The starting design was a 120-residue nanobody (VHH) modelled against the bifunctional phosphopantothenoylcysteine decarboxylase/phosphopantothenate--cysteine ligase CoaBC from Bacteroidota. Residues are numbered sequentially along each chain, not by an antibody scheme.

Target sequence, possibly a single domain of CoaBC: MNQESFKGKTVLLTAGPTQEPIDPVRFIGNHSTGKMGYALAECFAQRGATVQLVAGPTNLHAHHANITVTNVTTADEMYAAVLEHADAADILIFAAAVADYKPKVTAEKKIKKSGNELTIELVKNVDIAAALGQRKKPGQFSVGFALETHNENTNAREKLHKKNLDMIVLNSLNDAGAGFRHDTNKITVIEQEATTAFELKPKSEVAQDIVNLIWDRLHG

Starting nanobody: QVQLQESGGGLVQPGGSLRLSCAASGFTFRDALMSWVRQAPGEGREWVSSITAYGNRPFYAKSVKGRFTIARDNVKNTLYLLMDSLKSDDTAVYYCAKLGNSPFDGLDSWGQGTQVTVSS

Modelled complex:
């Protein structure tokens, strides 16, 4: 094996979506599969890291002894689980698709239909990456994920500063819905002094690219 | 107006126990993630424990897991921290905290705190 080792490093990683309950039987969520976050977890683990994976609801399973999975459902749970592991982490990777909004009030019983309409008031969820940025310790390396938008390099650098991140991984929207292959992704990594573009490739190879870049920054 | 009032601190010997309480008002308590945070002299704030609104799921810092128990009473709008097997390292001001109303901020609504001193 010629790849550089993360032995002795602890990685805290979020993956998958969140589901925000409306009542005991219904929730608001998105369709994230969690594949990118799980690919990262496997890659770090194969390179010797200890991985704390805080995972929202997915049908994926971690297959490496170095990965400990904490299953969560809501953004609040994910935030609390991240707090539980954050102080021990050398590398923090916020790859989960956290729901932007949650119901303002969660019903204790299933909401009964009283007409043809149901209105649910929503409030924003915590921005976990931003909250952890405020308490980041010296020596910790942090990575955020975002979708590609117009002016993405300028916006991403502003987010680096605002959230106290070392890197932001931008996923290309142009390839997400029109990709040639199901399991491919095209990314651009934004840092304070660098922009690194990668070609469209399988998510496992994208994960290796991200992990290699992180290794280079920790040791270069 | 969010109001959080901690009580139950005091002086205790190593190995002893205390129960902290936090009376909450000014928001829908049962829908909020509630937390305990502590600050030792000359130190930054250290997250201790959280309990979720939905499902009442507790989470603990490694330093307190197995010794502390977080609980909530949604009828009385009260958060608790049951502290067993106390150590000198647990000496701190303990704050009841609410996850903030701003989506950007984490735990940012705090009480005045209650002093816990563990000394022989």
């Amino acid at each position: 094996m010629n790849q550089e080792s993360f032995k002795g490093k602890t990685v805290l990683l979020t993956a998958g979506p969140t589901q925000e309950p409306i009542d005991p039987v219904r929730f608001i969520g998105n369709h994230s599969t969690g594949k990118m976050g799980y690919a990262l977890a496997e890659c770090f683990a194969q390179r010797g890291a200890t991985v704390q994976l805080v995972a929202g609801p997915t049908n994926l399973h971690a297959h490496h002894a170095n990965i400990t999975v904490t299953n969560v459902t809501t953004a609040d749970e994910m935030y609390a689980a991240v707090l539980e592991h954050a102080d021990a982490a050398d590398i923090l990777i916020f790859a989960a698709a956290v729901a932007d909004y949650k119901p303002k009030v969660t019903a204790e019983k299933k909401i009964k239909k009283s007409g043809n309409e149901l209105t649910i008031e929503l409030v924003k969820n915590v921005d976990i990456a931003a909250a952890l940025g405020q308490r980041k310790k010296p020596g910790q390396f942090s990575v955020g994920f975002a979708l590609e938008t117009h002016n993405e390099n300028t916006n991403a650098r502003e987010k680096l500063h605002k959230k106290n991140l070392d890197m932001i991984v931008l996923n290309s929207l142009n390839d997400a819905g029109a990709g040639f292959r199901h399991d491919t992704n095209k990314i651009t990594v934004i840092e304070q002094e660098a922009t690194t573009a990668f070609e469209l490739k399988p998510k496992s190879e994208v994960a290796q690219d991200i992990v290699n870049l992180i290794w280079d920054r920790l040791h270069g | 107006q969010v109001q959080l009032q901690e009580s139950g601190g005091g002086l205790v010997q190593p190995g002893g126990s205390l129960r902290l309480s936090c009376a909450a008002s000014g928001f829908t308590f049962r829908d909020a993630l509630m937390s305990w945070v502590r600050q030792a002299p000359g130190e930054g704030r250290e997250w201790v424990s959280s309990i979720t609104a939905y499902g009442n799921r507790p989470f603990y810092a490694k330093s307190v897991k197995g010794r502390f128990t977080i609980a909530r009473d949604n009828v009385k709008n009260t958060l608790y921290l049951l502290m067993d097997s106390l150590k000198s390292d647990d000496t701190a001001v303990y704050y009841c905290a609410k996850l903030g109303n701003s989506p950007f901020d984490g735990l940012d609504s705090w009480g005045q705190g209650t002093q816990v001193t563990v000394s022989s």

All structures and binding outcomes here were predicted by computation, and none was measured.

The nanobody sat across the target helix that carries Asp76, Glu77 and Glu84. From CDR2, Thr52 and Phe59 rested against target Glu77, and Arg57 formed a salt bridge with it. Framework Trp47 covered target Leu83 and Glu84, while binder Lys65 paired with that glutamate. In CDR1, Leu33 met target Asp76, and Arg30 reached a target loop at Thr106 and Glu108. CDR3 lay over target Tyr79, Val126 and Ala130, with its Pro103 making a backbone hydrogen bond to target Asp127.

Step 1 introduced L33Y/F59I, and predicted binding was greatly reduced. Binder Leu33 had packed against target Asp76, and binder Phe59 against target Glu77, Ala80 and Ala81. The variant could not be placed reliably. Both mutations altered side chains facing the same helix, so their effects could not be separated.

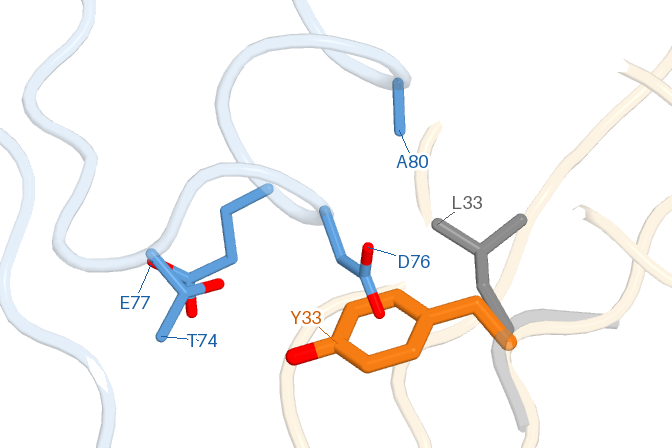
L33Y overlaid on the earlier pose, with the old side chain gray, the new one orange, and target Thr74, Asp76, Glu77 and Ala80 blue. Each close-up shows one of several predicted models, with close polar atoms joined by dashes; the text counts only contacts that most of the models share.

In step 2, D31K/S50R scored far below the starting design. Binder Asp31 had only grazed the target loop from Lys104 to Thr106, and binder Ser50 had brushed target Ala80 and Leu83. No dependable pose emerged. A long, charged arginine may have suited that nonpolar patch poorly, although it was not tested alone.

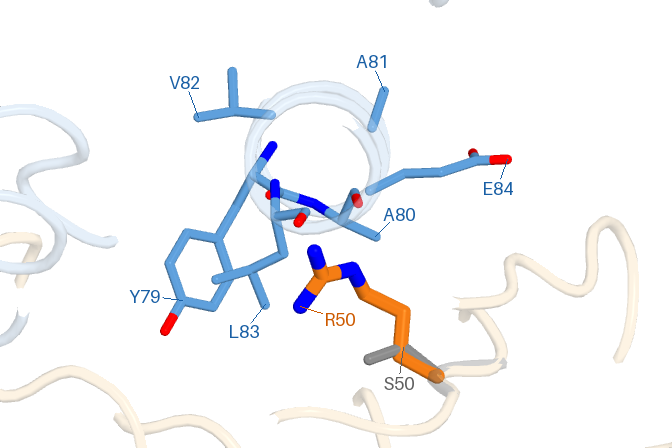
S50R overlaid on the earlier pose, beside target residues Tyr79 through Glu84.

Step 3 changed CDR3 with F104S/G106D, which sharply reduced predicted binding. Binder Phe104 had leaned on target Ala130 and Lys162, while binder Gly106 lay just within reach of target Tyr79, Val126 and Ala131. The variant's placement was uncertain. One possible cause was the cost of burying a charged aspartate among those largely nonpolar residues.

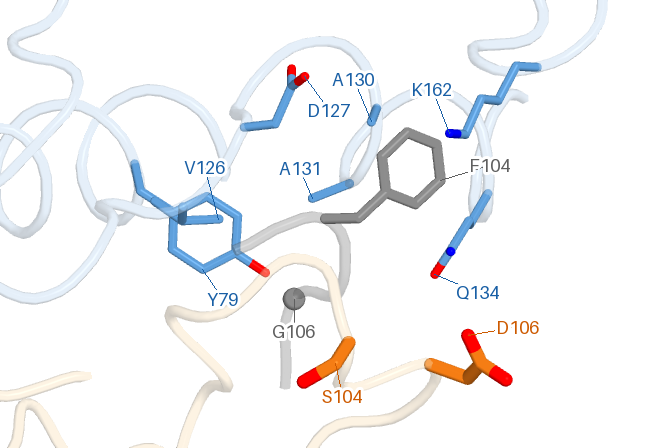
F104S/G106D overlaid on the earlier pose, with target Tyr79, Val126, Ala130, Ala131 and Lys162.

With L33R alone in step 4, predicted binding was again greatly reduced. The binder's leucine had packed against target Asp76, so an arginine might have been expected to add a salt bridge, yet no convincing complex formed. A nearby opposite charge was apparently not enough, perhaps because the longer side chain could not adopt a useful geometry.

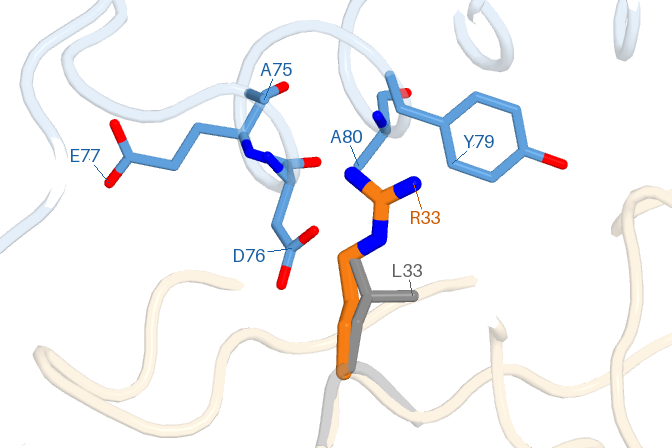
L33R overlaid on the earlier pose, near target Asp76, Glu77, Tyr79 and Ala80.

Step 5, F59N, scored far below the starting design. The binder's phenyl ring had covered target Glu77, Ala80 and Ala81, and the asparagine variant had no reliable pose. Alanines leave a shallow nonpolar surface on a helix, which a small polar amide probably covered poorly.

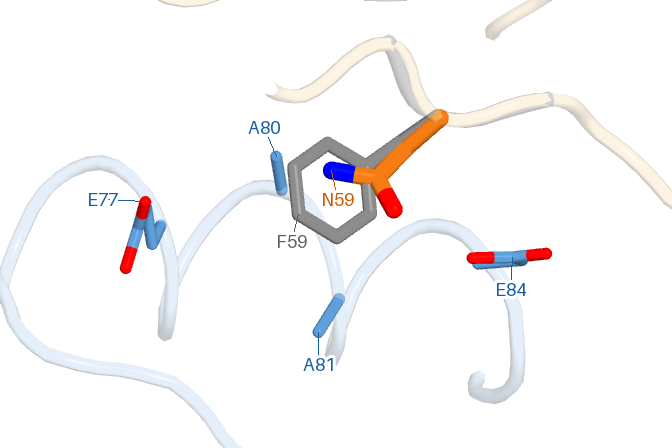
F59N overlaid on the earlier pose, facing target Glu77, Ala80, Ala81 and Glu84.

Step 6 introduced G106P, and predicted binding was improved. Where glycine had hardly reached target Tyr79, Val126 and Ala131, proline packed against them, although binder Leu107 lost its contact with Tyr79. Proline's nonpolar ring plausibly filled the space, and its restricted backbone may also have steadied CDR3. This variant became the working design.

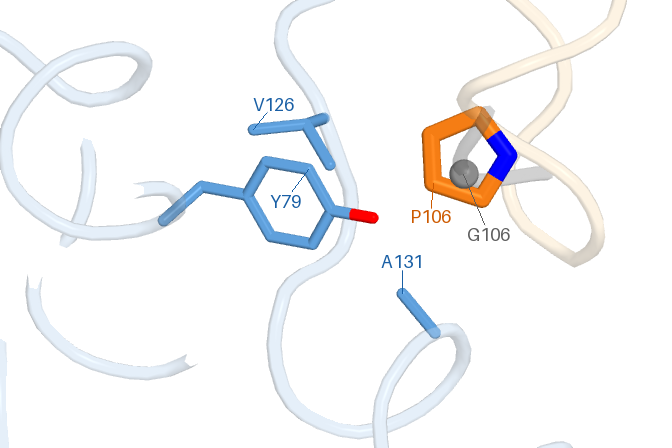
G106P with target Tyr79, Val126 and Ala131.

In step 7, D31S/F104S scored above the working design, and both mutations were kept. Binder Ser31, like the aspartate before it, only skimmed target Lys104 to Thr106. Binder position 104 traded its packing on target Ala130 and Lys162 for a hydrogen bond from its backbone to target Gln134. Neither mutation could be credited alone, but the tolerance of Ser104 here cast more suspicion on G106D in step 3.

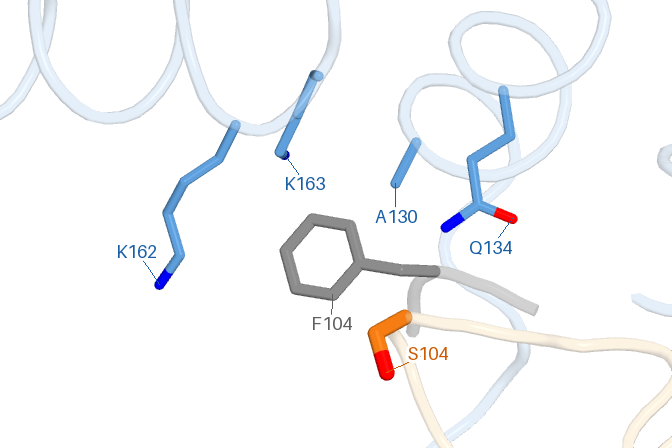
F104S with target Ala130, Gln134, Lys162 and Lys163.

Step 8 combined S31W/L33Y and greatly reduced predicted binding. Binder Ser31 had been at the edge of the target's Lys104 to Thr106 loop, with binder Leu33 against target Asp76. Two larger aromatic side chains might have crowded CDR1, but without a trustworthy pose the contacts could not settle this.

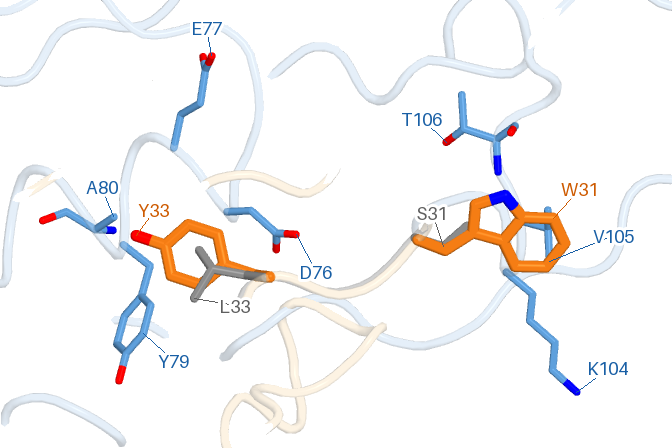
S31W/L33Y overlaid on the earlier pose, with target Asp76, Tyr79, Ala80 and Lys104 to Thr106.

T52K/P103Y, in step 9, scored far below the working design. Binder Thr52 had packed against target Glu77, while binder Pro103 made only light contact with target Asp127 and Ala130 at this stage. The variant could not be positioned with confidence. Lysine may have been too long for the threonine's place, or losing proline may have loosened CDR3.

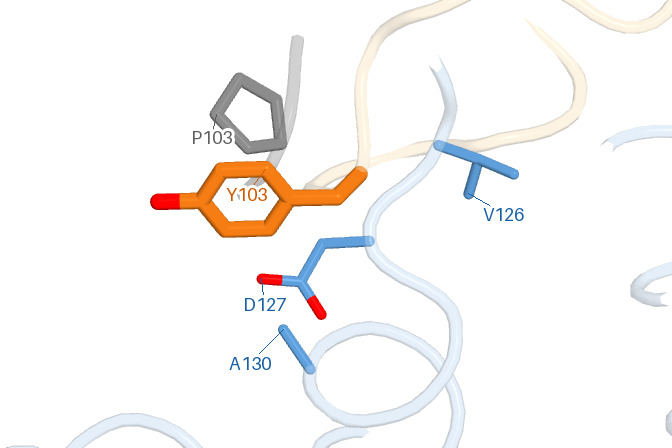
P103Y with target Val126, Asp127 and Ala130.

Step 10 tested R57N, and predicted binding was sharply reduced, leaving no well-defined pose. Binder Arg57 had both hydrogen-bonded to the backbone of target Asn71 and formed a salt bridge with target Glu77. Asparagine is shorter and neutral, so it probably lacked the reach and charge to link those sites.

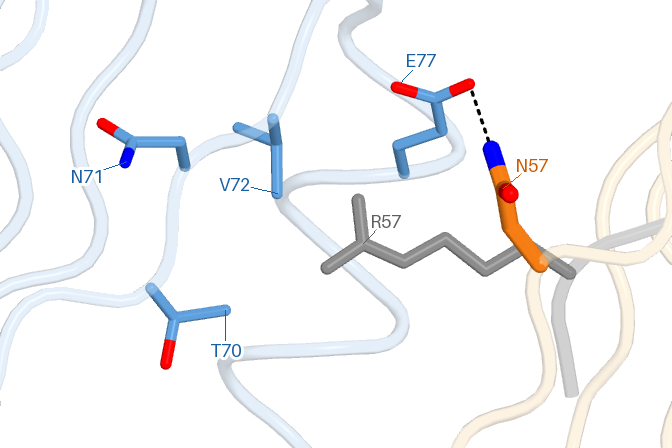
R57N with target Thr70, Asn71, Val72 and Glu77.

In step 11, F59W scored far below the working design. Binder Phe59 had been lying on target Ala80, Ala81 and Glu84, whereas the tryptophan variant found no reliable placement. Aromatic character alone was therefore insufficient, and the larger indole may have been too bulky against the helix.

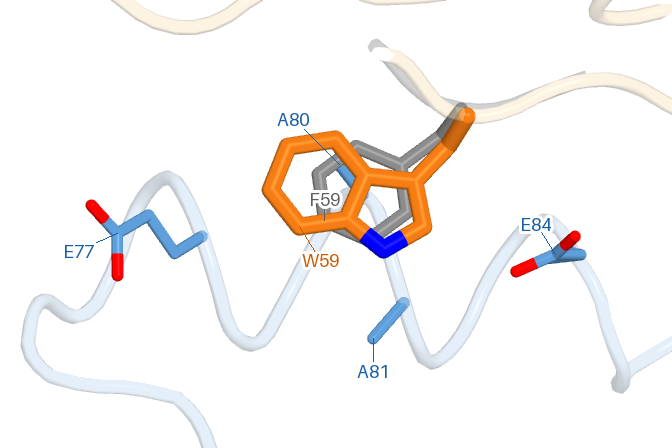
F59W with target Glu77, Ala80, Ala81 and Glu84.

Step 12, L99V, reduced predicted binding. Binder Leu99 had packed against target Tyr79 and Val126, but valine kept no consistent contact with the target. Elsewhere, binder Leu33 gained contact with Tyr79, and binder Arg30 stopped packing against target Glu108. Valine is also hydrophobic, so the likely shortfall was reach.

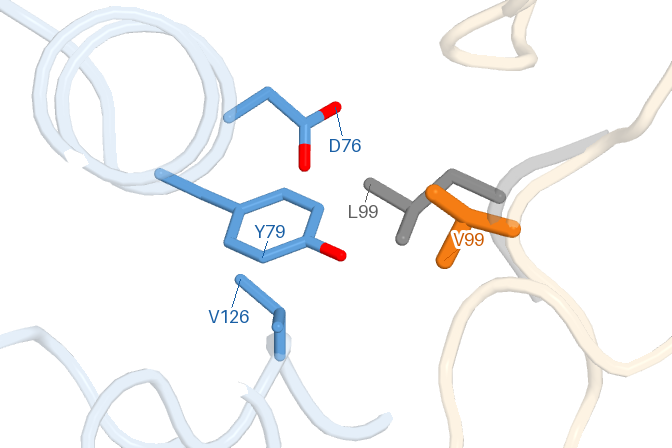
L99V with target Asp76, Tyr79 and Val126.

With G55R in step 13, predicted binding was improved, and the mutation joined the working design. Binder Gly55 had made no lasting target contact, while arginine formed a salt bridge with target Glu77, already the partner of binder Arg57. The neighbouring binder Tyr54 gained packing on target Thr73 and Thr74 and lost it on Thr106. The added charge pair probably helped, perhaps together with the tyrosine's new contacts.

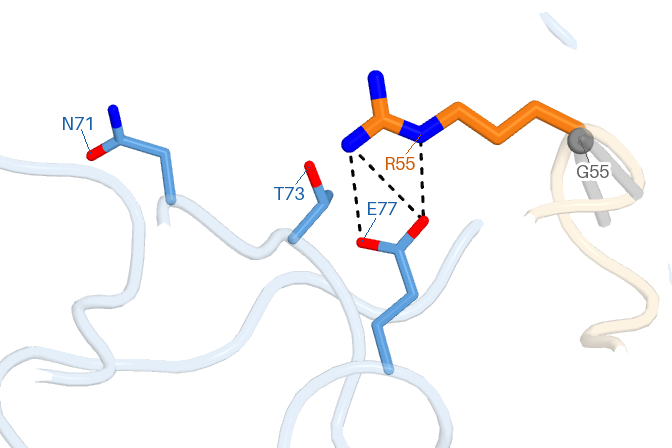
G55R with target Asn71, Thr73 and Glu77.

Step 14 paired L33Y/S104E and scored below the working design. Binder Tyr33 kept leucine's contact with target Asp76 and added Tyr79 and Ala80, and binder Thr52 also reached Asp76. However, binder Glu104 only brushed target Gln134, losing the backbone hydrogen bond, and binder Pro106 came away from target Val126. Those losses may have outweighed the new packing. Tyrosine could evidently fit at position 33 in this model, but its own effect was not isolated.

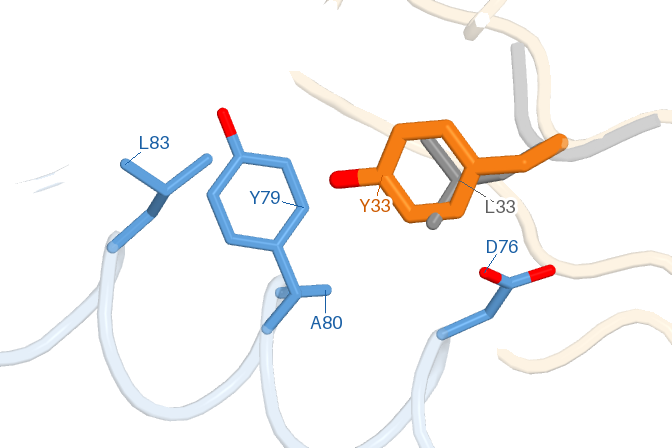
L33Y with target Asp76, Tyr79, Ala80 and Leu83.

In step 15, F59T greatly reduced predicted binding. Binder Phe59 had spanned target Glu77, Ala80 and Ala81, but threonine held only Ala80, and the pose shifted. Binder Ser31 gained a hydrogen bond to the backbone of target Lys104, and binder Leu33 and Thr52 picked up target Tyr79 and Asp76, respectively. Meanwhile, binder Arg30 lost its hydrogen bond to target Thr106 and its packing on Glu108, and binder Tyr54 left target Thr73. Such widespread changes suggested that the phenyl ring helped seat the whole nanobody.

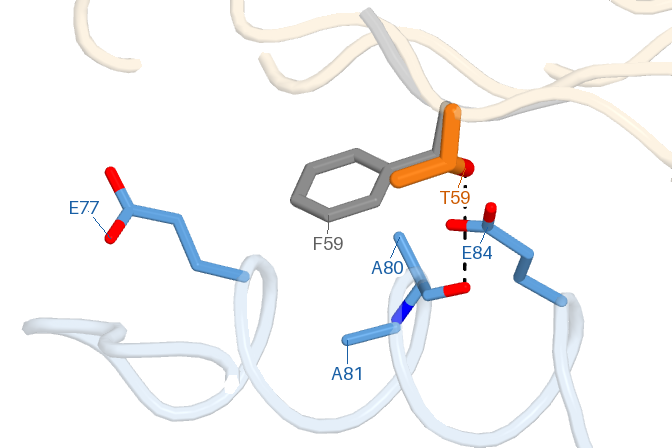
F59T with target Glu77, Ala80, Ala81 and Glu84.

The best design overall was the one from step 13, carrying D31S/G55R/F104S/G106P. It scored far above the starting design, and its interface was predicted with confidence.

Final nanobody: QVQLQESGGGLVQPGGSLRLSCAASGFTFRSALMSWVRQAPGEGREWVSSITAYRNRPFYAKSVKGRFTIARDNVKNTLYLLMDSLKSDDTAVYYCAKLGNSPSDPLDSWGQGTQVTVSS

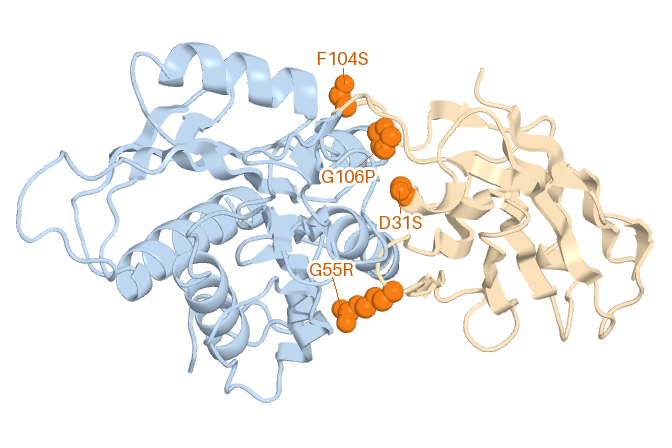
The whole final complex, with the target pale blue, the binder pale orange, and side chains that differ from the start as orange spheres.

Taken together, the predictions favored a binder that matched both the acidic and the nonpolar parts of the target helix. Target Glu77 was best served by arginines at binder positions 55 and 57, and target Ala80 and Ala81 by phenylalanine at 59. The patch around target Tyr79 and Val126 favored leucine's reach at binder position 99 and a compact proline at 106. Serines at binder positions 31 and 104 were favored as a pair. Binder Arg30, Trp47, Tyr54 and Lys65 also supported the modelled interface, although they were never varied.

The predictions argued against smaller polar residues or tryptophan at binder position 59, against shortening Arg57 or Leu99, and against arginine in place of Leu33. Evidence against Lys31, Trp31, Tyr33, Arg50, Lys52, Ile59, Tyr103, Glu104 and Asp106 in the binder was weaker, because each appeared only alongside another mutation. The gains in predicted binding that could be traced to single mutations both came from giving a glycine position a side chain suited to the nearby target surface.